# Editing an antibody Fv against a HicB family antitoxin

The target, a bacterial type II toxin-antitoxin system HicB family antitoxin: MKRFLVIIEQGKDNFSAYAPDLPGCVATGATYDDTLATMYEAIEFHLEAMIEDGEEIPSSPFSMTAYLAVPEPALRKAA

The starting Fv: VH: QVQLQQPGAEVVKPGASVRLSCKASGYTFLKSDINWVKQRPGQGLEWIGNINLYKDYINHNEKFKSKATLTADTSSSTAYMQLSSLTSDDSAVYYCARRRPGSFSKVYWGQGTTLTVSS VL: DVQMTQSPASLSVSVGETVTITCRASENIGRFLAWYQQKQGKSPQLLVYAADQLAAGVPSRFSGSGSGTQYSLKINSLQSEDFGSYYCQHHKGNPYTFGSGTKLEIK

In silico complex, binder last:
């Protein structure tokens, strides 16, 4: 079981996905869920192609992401 | 080895329709995203559309939506593009190109079909 | 639709020179950009994918760069086999628009 970080971005008209450890493996879709599902399949096809070509599948370090909520320095909130 | 075979030339009359073929060699046809590209003499590349055989969907460049119909026959491993209501503006080289869905690191191109629409 | 503005339309250069070709997208296309080379009478061939990754077998004198809306293809120490036409293409969304092309000619 290999784990790959996927980044999903919302654009004007769609969502797009890519994996930093698999350059050129991408997906798009109308919704977040569709894009994520399509990206899973894209990764499977991408890895199959790498194996068929005799390429090593990347050793991807585990990555984690977080959003940190920090106050905006230029504004002060009134209680 | 993946190969895409296209007829070298087609000659047709204005107003007719033509069906261009793109025959894939190998057992990966269903795991394919087949793209079609137009190139008029001395001009650049235009993306016409694609047919995703894995998810069974078709996208068109809006410019070609009424001109081009994309199909495929899995039993013969062949993708088709039908062009309708032909005019001299349709005279061009037409390429097919294959990728695995979602994988842009490798692209396999056919040699192209030169379509001549002559009165 | 995403429009791709490619420049220059043509270049006349000598073997050994360095060439830079640019593409500007009408909106952010991220890493969803490829470069193709087409020699006269031949099908296009992939040079660069994901904006900056060389396709298999492509010499290291080629390099891609850029992000967002601005992208470049650079050819260092140009060789005689590098003359031909070059196209960028995005695949951020439908349609997968090509740039107008750059014809690279020997001086």
């Amino acid at each position: 079981m290999k784990r790959f970080l996927v980044i999903i971005e919302q654009g004007k008209d769609n969502f797009s996905a890519y994996a930093p450890d698999l350059p050129g493996c991408v997906a798009t879709g109308a919704t977040y869920d569709d894009t994520l599902a399509t990206m899973y399949e894209a990764i499977e096809f991408h890895l199959e192609a790498m194996i068929e070509d005799g390429e090593e599948i990347p050793s991807s370090p585990f990555s984690m992401t977080a959003y940190l909520a920090v106050p905006e320095p230029a504004l002060r909130k009134a209680a | 080895q993946v190969q895409l075979q296209q007829p070298g030339a087609e000659v047709v009359k204005p107003g007719a329709s033509v069906r261009l073929s793109c025959k894939a060699s190998g057992y990966t046809f269903l795991k394919s995203d087949i793209n079609w590209v137009k190139q008029r003499p001395g001009q650049g590349l235009e993306w016409i559309g694609n047919i995703n055989l894995y998810k069974d969907y078709i996208n068109h460049n809006e410019k070609f939506k009424s001109k081009a119909t994309l199909t495929a026959d899995t039993s013969s491993s062949t993708a088709y593009m039908q062009l309708s209501s032909l005019t001299s503006d349709d005279s061009a080289v037409y390429y097919c190109a294959r990728r695995r869905p979602g994988s842009f690191s490798k692209v396999y191109w056919g040699q192209g079909t030169t379509l001549t629409v002559s009165s | 639709d995403v429009q791709m503005t490619q420049s220059p339309a043509s270049l006349s250069v000598s073997v050994g020179e360095t060439v830079t070709i640019t593409c500007r997208a009408s909106e952010n296309i991220g890493r969803f950009l490829a470069w193709y080379q087409q020699k006269q009478g031949k099908s296009p061939q992939l040079l660069v994918y994901a904006a900056d990754q060389l396709a298999a077998g492509v010499p290291s004198r080629f390099s891609g760069s850029g992000s967002g809306t601005q992208y470049s293809l650079k050819i260092n120490s140009l060789q005689s086999e590098d003359f031909g036409s070059y196209y960028c293409q995005h695949h951020k969304g439908n349609p997968y628009t090509f740039g107008s092309g750059t014809k690279l000619e020997i001086k």

The site spanned an acidic helical face (E41, E48, E52 and D53, around F45), strands bearing E9, S16, Y18 and V26, and loops carrying P23, G24 and E55. Numbering runs sequentially along each chain, without an antibody scheme. All structures and binding effects here are predictions, with no experiment behind them. Each variant was built on and compared with the reference, the best design up to that point.

## Heavy-chain K55->V, light-chain R31->W/F32->V

Heavy-chain K55 formed a salt bridge with target E41. Light-chain F32 lay against target S16, Y18 and V26, while R31 had no steady partner. The variant was expected to hurt binding badly and could not be placed reliably. Losing both a charge pair and an aromatic surface may explain this.

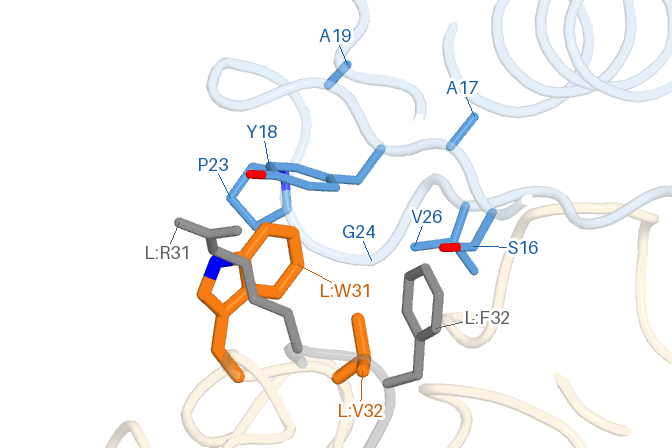
Light-chain F32->V/R31->W near target S16, Y18 and V26, with old side chains gray, new ones orange and target residues blue. Each close-up shows one of several predicted models, with close polar atoms joined by dashes; only those that persist from model to model count as bonds in the text.

## Heavy-chain F104->H, light-chain R31->W/Y49->V

Heavy-chain F104 made a backbone hydrogen bond to target G24 and touched V26. Light-chain Y49 covered target P23 and G24, and R31 was unengaged. These edits were expected to hurt, and the pose was uncertain. Polar histidine and short valine probably covered this nonpolar patch less well.

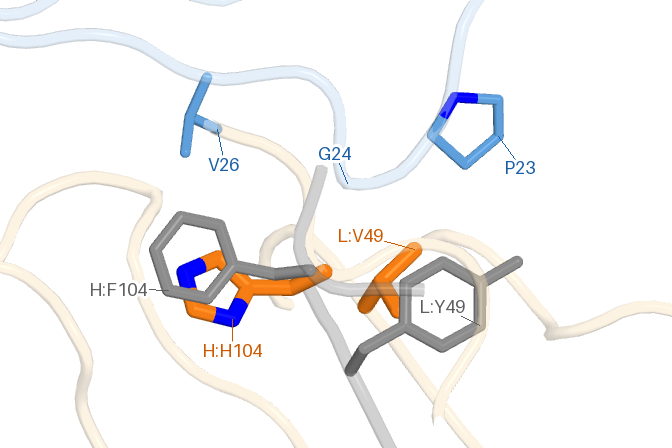
Heavy-chain F104->H and light-chain Y49->V near target P23, G24 and V26.

## Heavy-chain G102->Y/K106->N, light-chain F32->Q/Y49->I

Heavy-chain G102 bonded backbone to backbone with target V26, and K106 paired with target D53 and E55. Light-chain F32 and Y49 covered the target's strands and P23 loop. The combination was expected to hurt. No dependable pose emerged, but removing two rings and a positive charge could have outweighed anything the new tyrosine offered.

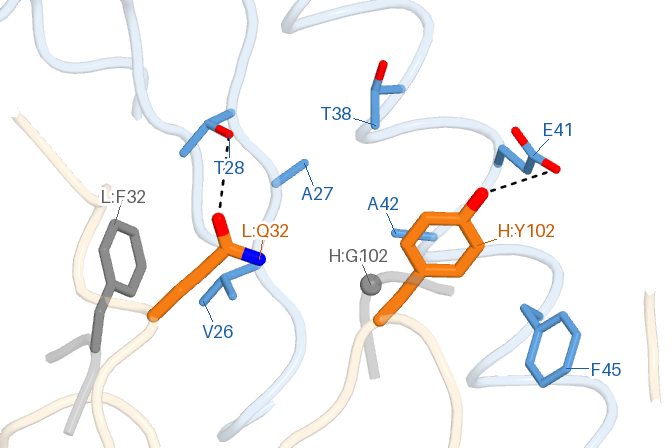
Heavy-chain G102->Y and light-chain F32->Q, with target V26, E41 and F45.

## Heavy-chain K31->S/K55->Y/F104->P, light-chain Y49->D

Heavy-chain K31 touched target F45 and paired with E48, while K55 paired with target E41. Heavy-chain F104 and light-chain Y49 met target G24. This set was expected to hurt severely, and its placement was unresolved. Two salt bridges became impossible, and proline, lacking an amide hydrogen, may have disrupted the backbone pairing.

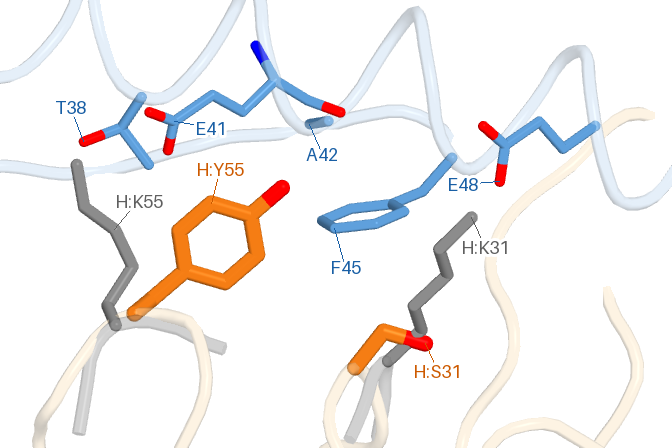
Heavy-chain K55->Y/K31->S laid onto the earlier pose, near target E41, F45 and E48.

## Heavy-chain Y54->R/R100->Y/S103->T/K106->L

Y54 rested on target E41 and F45, and S103 hydrogen-bonded to target H46. R100 and K106 paired with the target's E52, D53 and E55 cluster. The edits were expected to hurt greatly. With no trustworthy pose, the likeliest explanation was the removal of both charges facing that cluster.

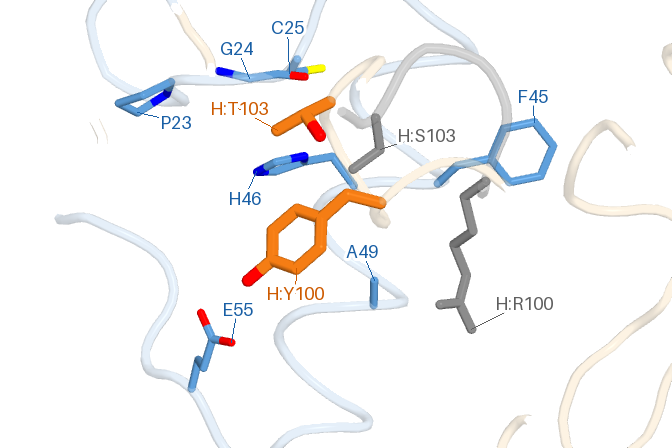
Heavy-chain R100->Y/S103->T laid onto the earlier pose, near target H46, A49 and E55.

## Heavy-chain G102->Y/F104->L, light-chain G30->R/Q53->Y

Heavy-chain G102 and F104 held the backbone at target V26 and G24. Light-chain Q53 touched target P23, and G30 had no lasting contact. This variant was expected to help and became the reference.

Both backbone bonds survived. Heavy-chain Y102 lay against target E41, A42 and F45 and hydrogen-bonded to E41, while L104 covered target G24 and V26. Light-chain R30 reached target E9, and Y53 sat on P23. Filling the space beside the helix plausibly outweighed a few lost contacts, including heavy-chain S103's bond to target H46, though no edit was tested alone.

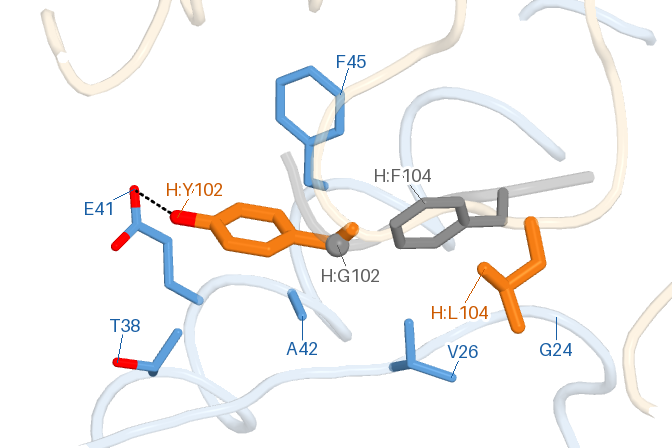
Heavy-chain G102->Y/F104->L against target G24, V26, E41 and F45.

## Heavy-chain L30->T/K31->R, light-chain R31->F/D52->S

Of these four, only heavy-chain K31 steadily engaged the target, at F45 and E48. Together the edits were expected to hurt. Heavy-chain R31 kept those contacts and added a salt bridge to target E52, and light-chain F31 met target Y18, so the contacts did not explain the decline.

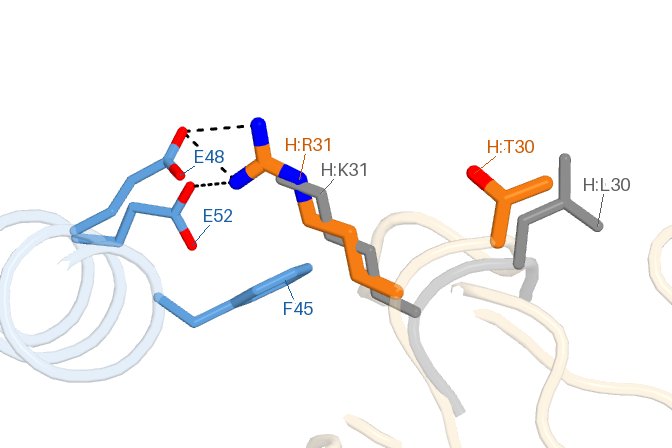
Heavy-chain K31->R/L30->T near target F45, E48 and E52.

## Heavy-chain P101->G/Y102->K, light-chain R31->F/Y53->F

Heavy-chain P101 and Y102 both pressed on target F45. Light-chain Y53 touched target P23, and R31 had no partner. The variant was expected to hurt sharply and gave no reliable pose. Glycine and lysine probably stripped the cover from F45, and glycine may also have loosened the loop.

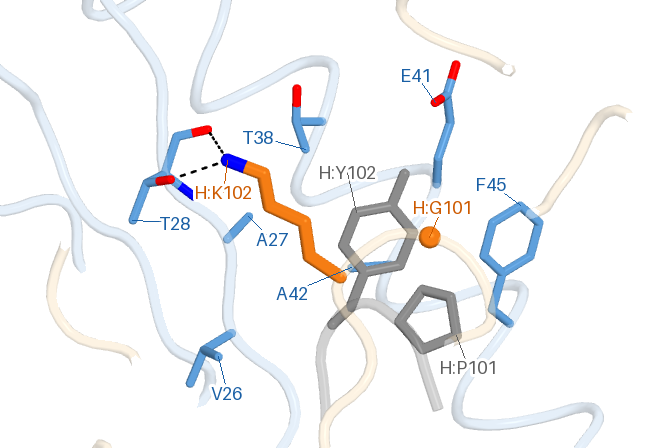
Heavy-chain Y102->K/P101->G near target V26, E41 and F45.

## Heavy-chain R100->K/P101->V, light-chain R31->W

Heavy-chain R100 lay on target A49 and paired with E52, P101 touched target F45, and light-chain R31 was free. These changes were expected to hurt, and the binding mode was unclear. Lysine may have lacked arginine's reach, or tryptophan may have been too bulky.

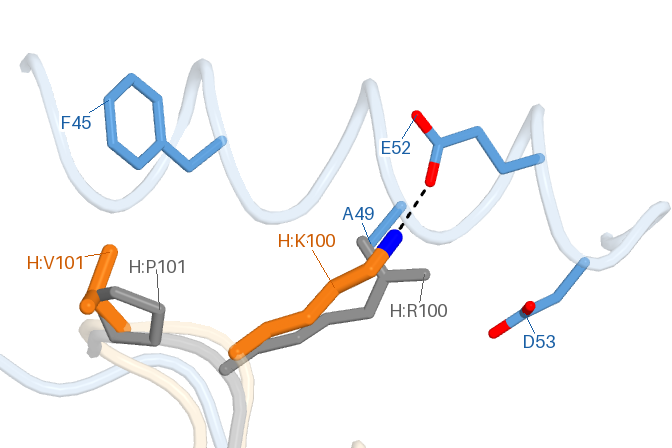
Heavy-chain R100->K/P101->V near target F45, A49 and E52.

## Heavy-chain L53->I/K55->Y/P101->V, light-chain R31->F

Heavy-chain K55 paired with target E41, and P101 touched target F45. The other two made no steady contact. The set was expected to hurt. Heavy-chain V101 still met F45 and light-chain F31 lay on target Y18 and V26, but heavy-chain Y55 offered E41 only a hydrogen bond. Losing that positive charge was one possible cost.

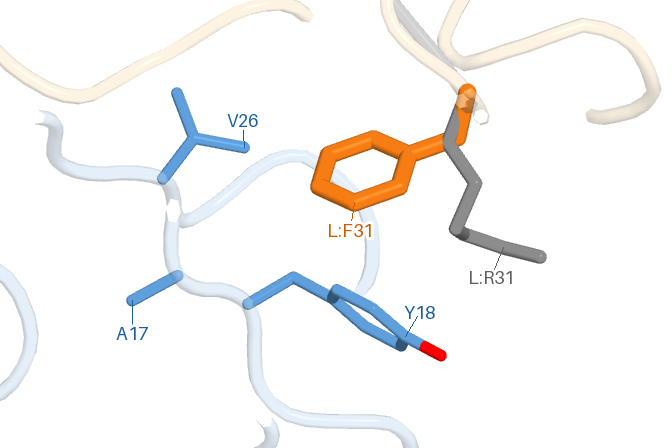
Light-chain R31->F beside target Y18 and V26.

## Heavy-chain L104->F, light-chain F32->Y/K92->S

Heavy-chain L104 covered target G24 and V26. Light-chain F32 touched target S16 and V26, while K92 no longer had a steady partner. The variant was expected to hurt, although light-chain Y32 added a hydrogen bond to S16. Heavy-chain F104 kept its backbone bond but no longer rested on G24, and P101 left target F45, suggesting that leucine seated the loop better.

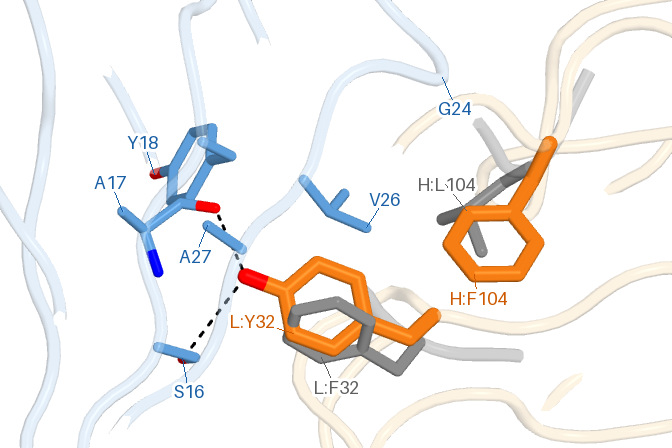
Light-chain F32->Y and heavy-chain L104->F near target S16, G24 and V26.

## Heavy-chain Y54->K/R100->D/P101->T, light-chain R31->Q

Heavy-chain Y54 hydrogen-bonded to target E41 and, like P101, touched F45. Heavy-chain R100 paired with target E52, and light-chain R31 was unengaged. The edits were expected to hurt heavily, leaving no credible pose. Aspartate was probably repelled by the acidic helix, while F45 lost nonpolar partners.

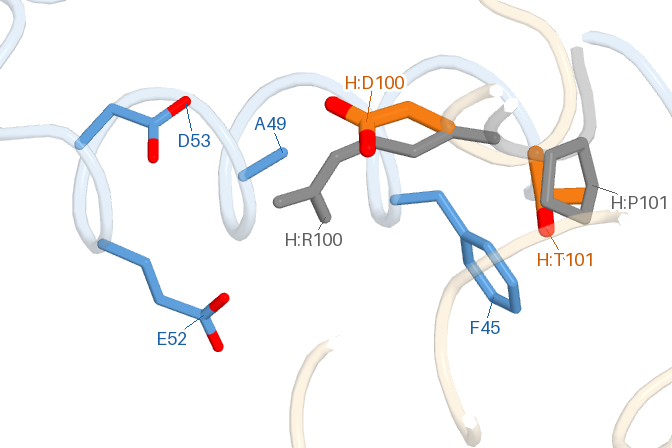
Heavy-chain R100->D/P101->T near target F45, E52 and D53.

## Heavy-chain K31->R/D33->I, light-chain F32->Y/A55->D

Heavy-chain K31 met target F45 and E48, and light-chain F32 met target S16 and V26. The other two had no lasting contacts. This combination was expected to help and became the reference. Heavy-chain R31 and light-chain Y32 kept the same partners, so the contacts left the gain unexplained. Both had appeared in unfavorable variants, pointing tentatively to the two edits without target contacts.

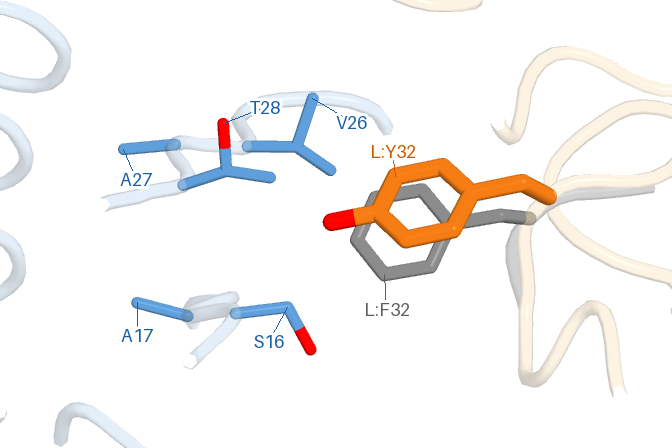
Light-chain F32->Y beside target S16 and V26.

## Heavy-chain T28->N/S103->H/L104->Q, light-chain R30->N

Heavy-chain T28 and S103 only grazed target E52 and G24, respectively, while L104 covered target G24 and V26. Light-chain R30 hydrogen-bonded to target N14 and S16. The variant was expected to hurt markedly, and its pose was unsettled. Glutamine likely suited the nonpolar patch poorly, and asparagine may have been too short to replace arginine.

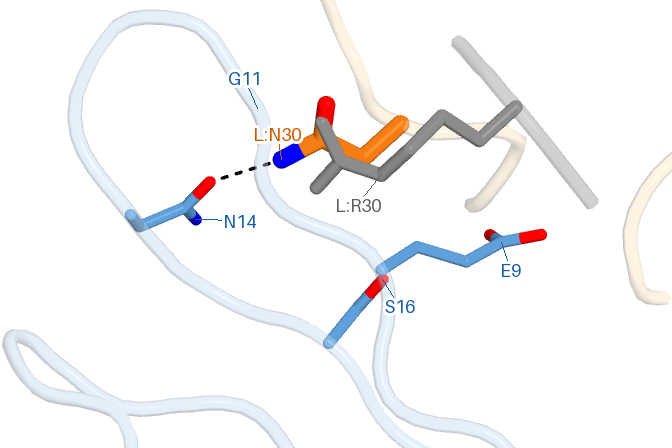
Light-chain R30->N near target E9, N14 and S16.

## Heavy-chain D56->G/P101->V, light-chain R31->F

Only heavy-chain P101 had a steady contact, with target F45. These edits were expected to help substantially, and the variant became the reference.

Heavy-chain V101 stayed on F45, light-chain F31 lay against target Y18, and light-chain R30 gained a salt bridge with target E9. Heavy-chain K55 lost its bridge to target E41, so that pair appeared dispensable. V101 and F31 had already appeared together in an unfavorable variant, so context mattered. Heavy-chain G56 had no steady contact, but removing an acid near an acidic target may have contributed.

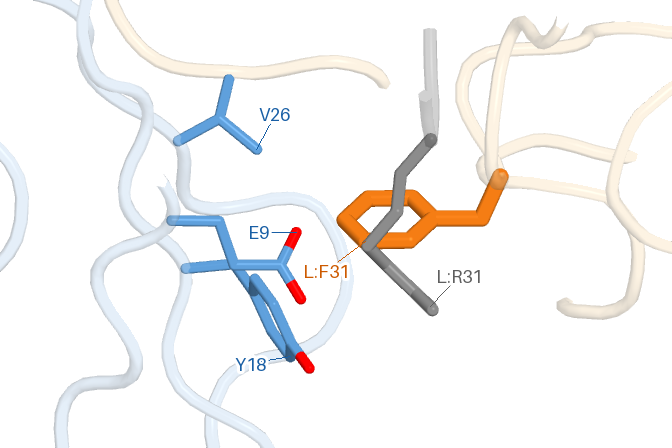
Light-chain R31->F with target E9, Y18 and V26.

## Heavy-chain L53->I, light-chain K92->N/N94->T

None of these residues held the target steadily. The edits were expected to leave binding essentially unchanged, and the reference stayed. The replacements formed no lasting contacts either, consistent with tolerant positions at the margin.

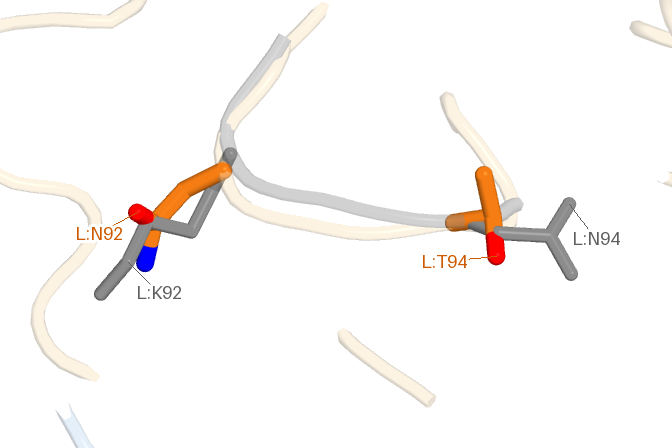
Light-chain K92->N/N94->T, with no target residue close enough to draw.

## Heavy-chain R31->W/S103->D/K106->H, light-chain R30->Y

Heavy-chain R31 paired with target E48, K106 paired with target D53 and E55, and S103 brushed target G24. Light-chain R30 engaged target E9 and S16. The variant was expected to hurt a great deal.

Heavy-chain W31 lay on target F45 and E48, H106 only skimmed E55, and D103 grazed G24 and H46. Light-chain Y30 touched target G11. All the edited residues' salt bridges vanished, as did heavy-chain R100's to target E52, suggesting that packing could not replace complementary charge.

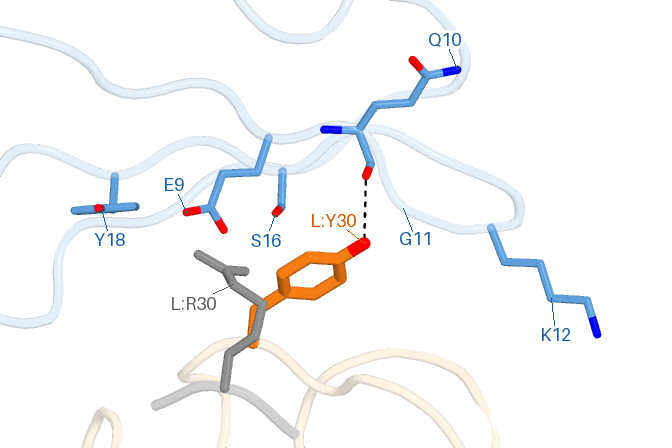
Light-chain R30->Y near target E9, G11 and S16.

## The final design and what the target wants

The best design came from heavy-chain D56->G/P101->V with light-chain R31->F. It also carried heavy-chain K31->R/D33->I/G102->Y/F104->L and light-chain G30->R/F32->Y/Q53->Y/A55->D. It was predicted to bind far better than the start, with a confidently modelled interface.

Final sequence: VH: QVQLQQPGAEVVKPGASVRLSCKASGYTFLRSIINWVKQRPGQGLEWIGNINLYKGYINHNEKFKSKATLTADTSSSTAYMQLSSLTSDDSAVYYCARRRVYSLSKVYWGQGTTLTVSS VL: DVQMTQSPASLSVSVGETVTITCRASENIRFYLAWYQQKQGKSPQLLVYAADYLDAGVPSRFSGSGSGTQYSLKINSLQSEDFGSYYCQHHKGNPYTFGSGTKLEIK

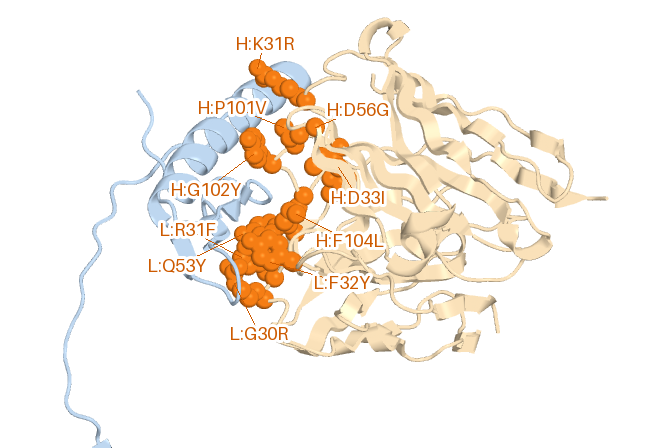
The final complex, target pale blue and binder pale orange, with side chains that differ from the start as orange spheres.

The predictions favored a nonpolar center held by backbone hydrogen bonds. Heavy-chain Y102 and L104 paired with target V26 and G24, with tyrosine reaching the helix and leucine covering the neighboring patch. Heavy-chain Y54 and V101 joined Y102 around target F45. Light-chain aromatics covered the rest: F31 on target Y18, Y32 on V26, and Y49 and Y53 on P23.

Around that center, the predictions favored long, positive side chains: heavy-chain R31 for target E48, R100 for E52 and D53, and K106 for D53 and E55, plus light-chain R30 for target E9.

They disfavored removing or reversing those charges, placing polar residues or proline at heavy-chain 104, and replacing the rings at light-chain 32 and 49 with smaller side chains. Tryptophan at light-chain 31 appeared only in unfavorable variants. Because edits always came in groups, these preferences remain inferences about each position.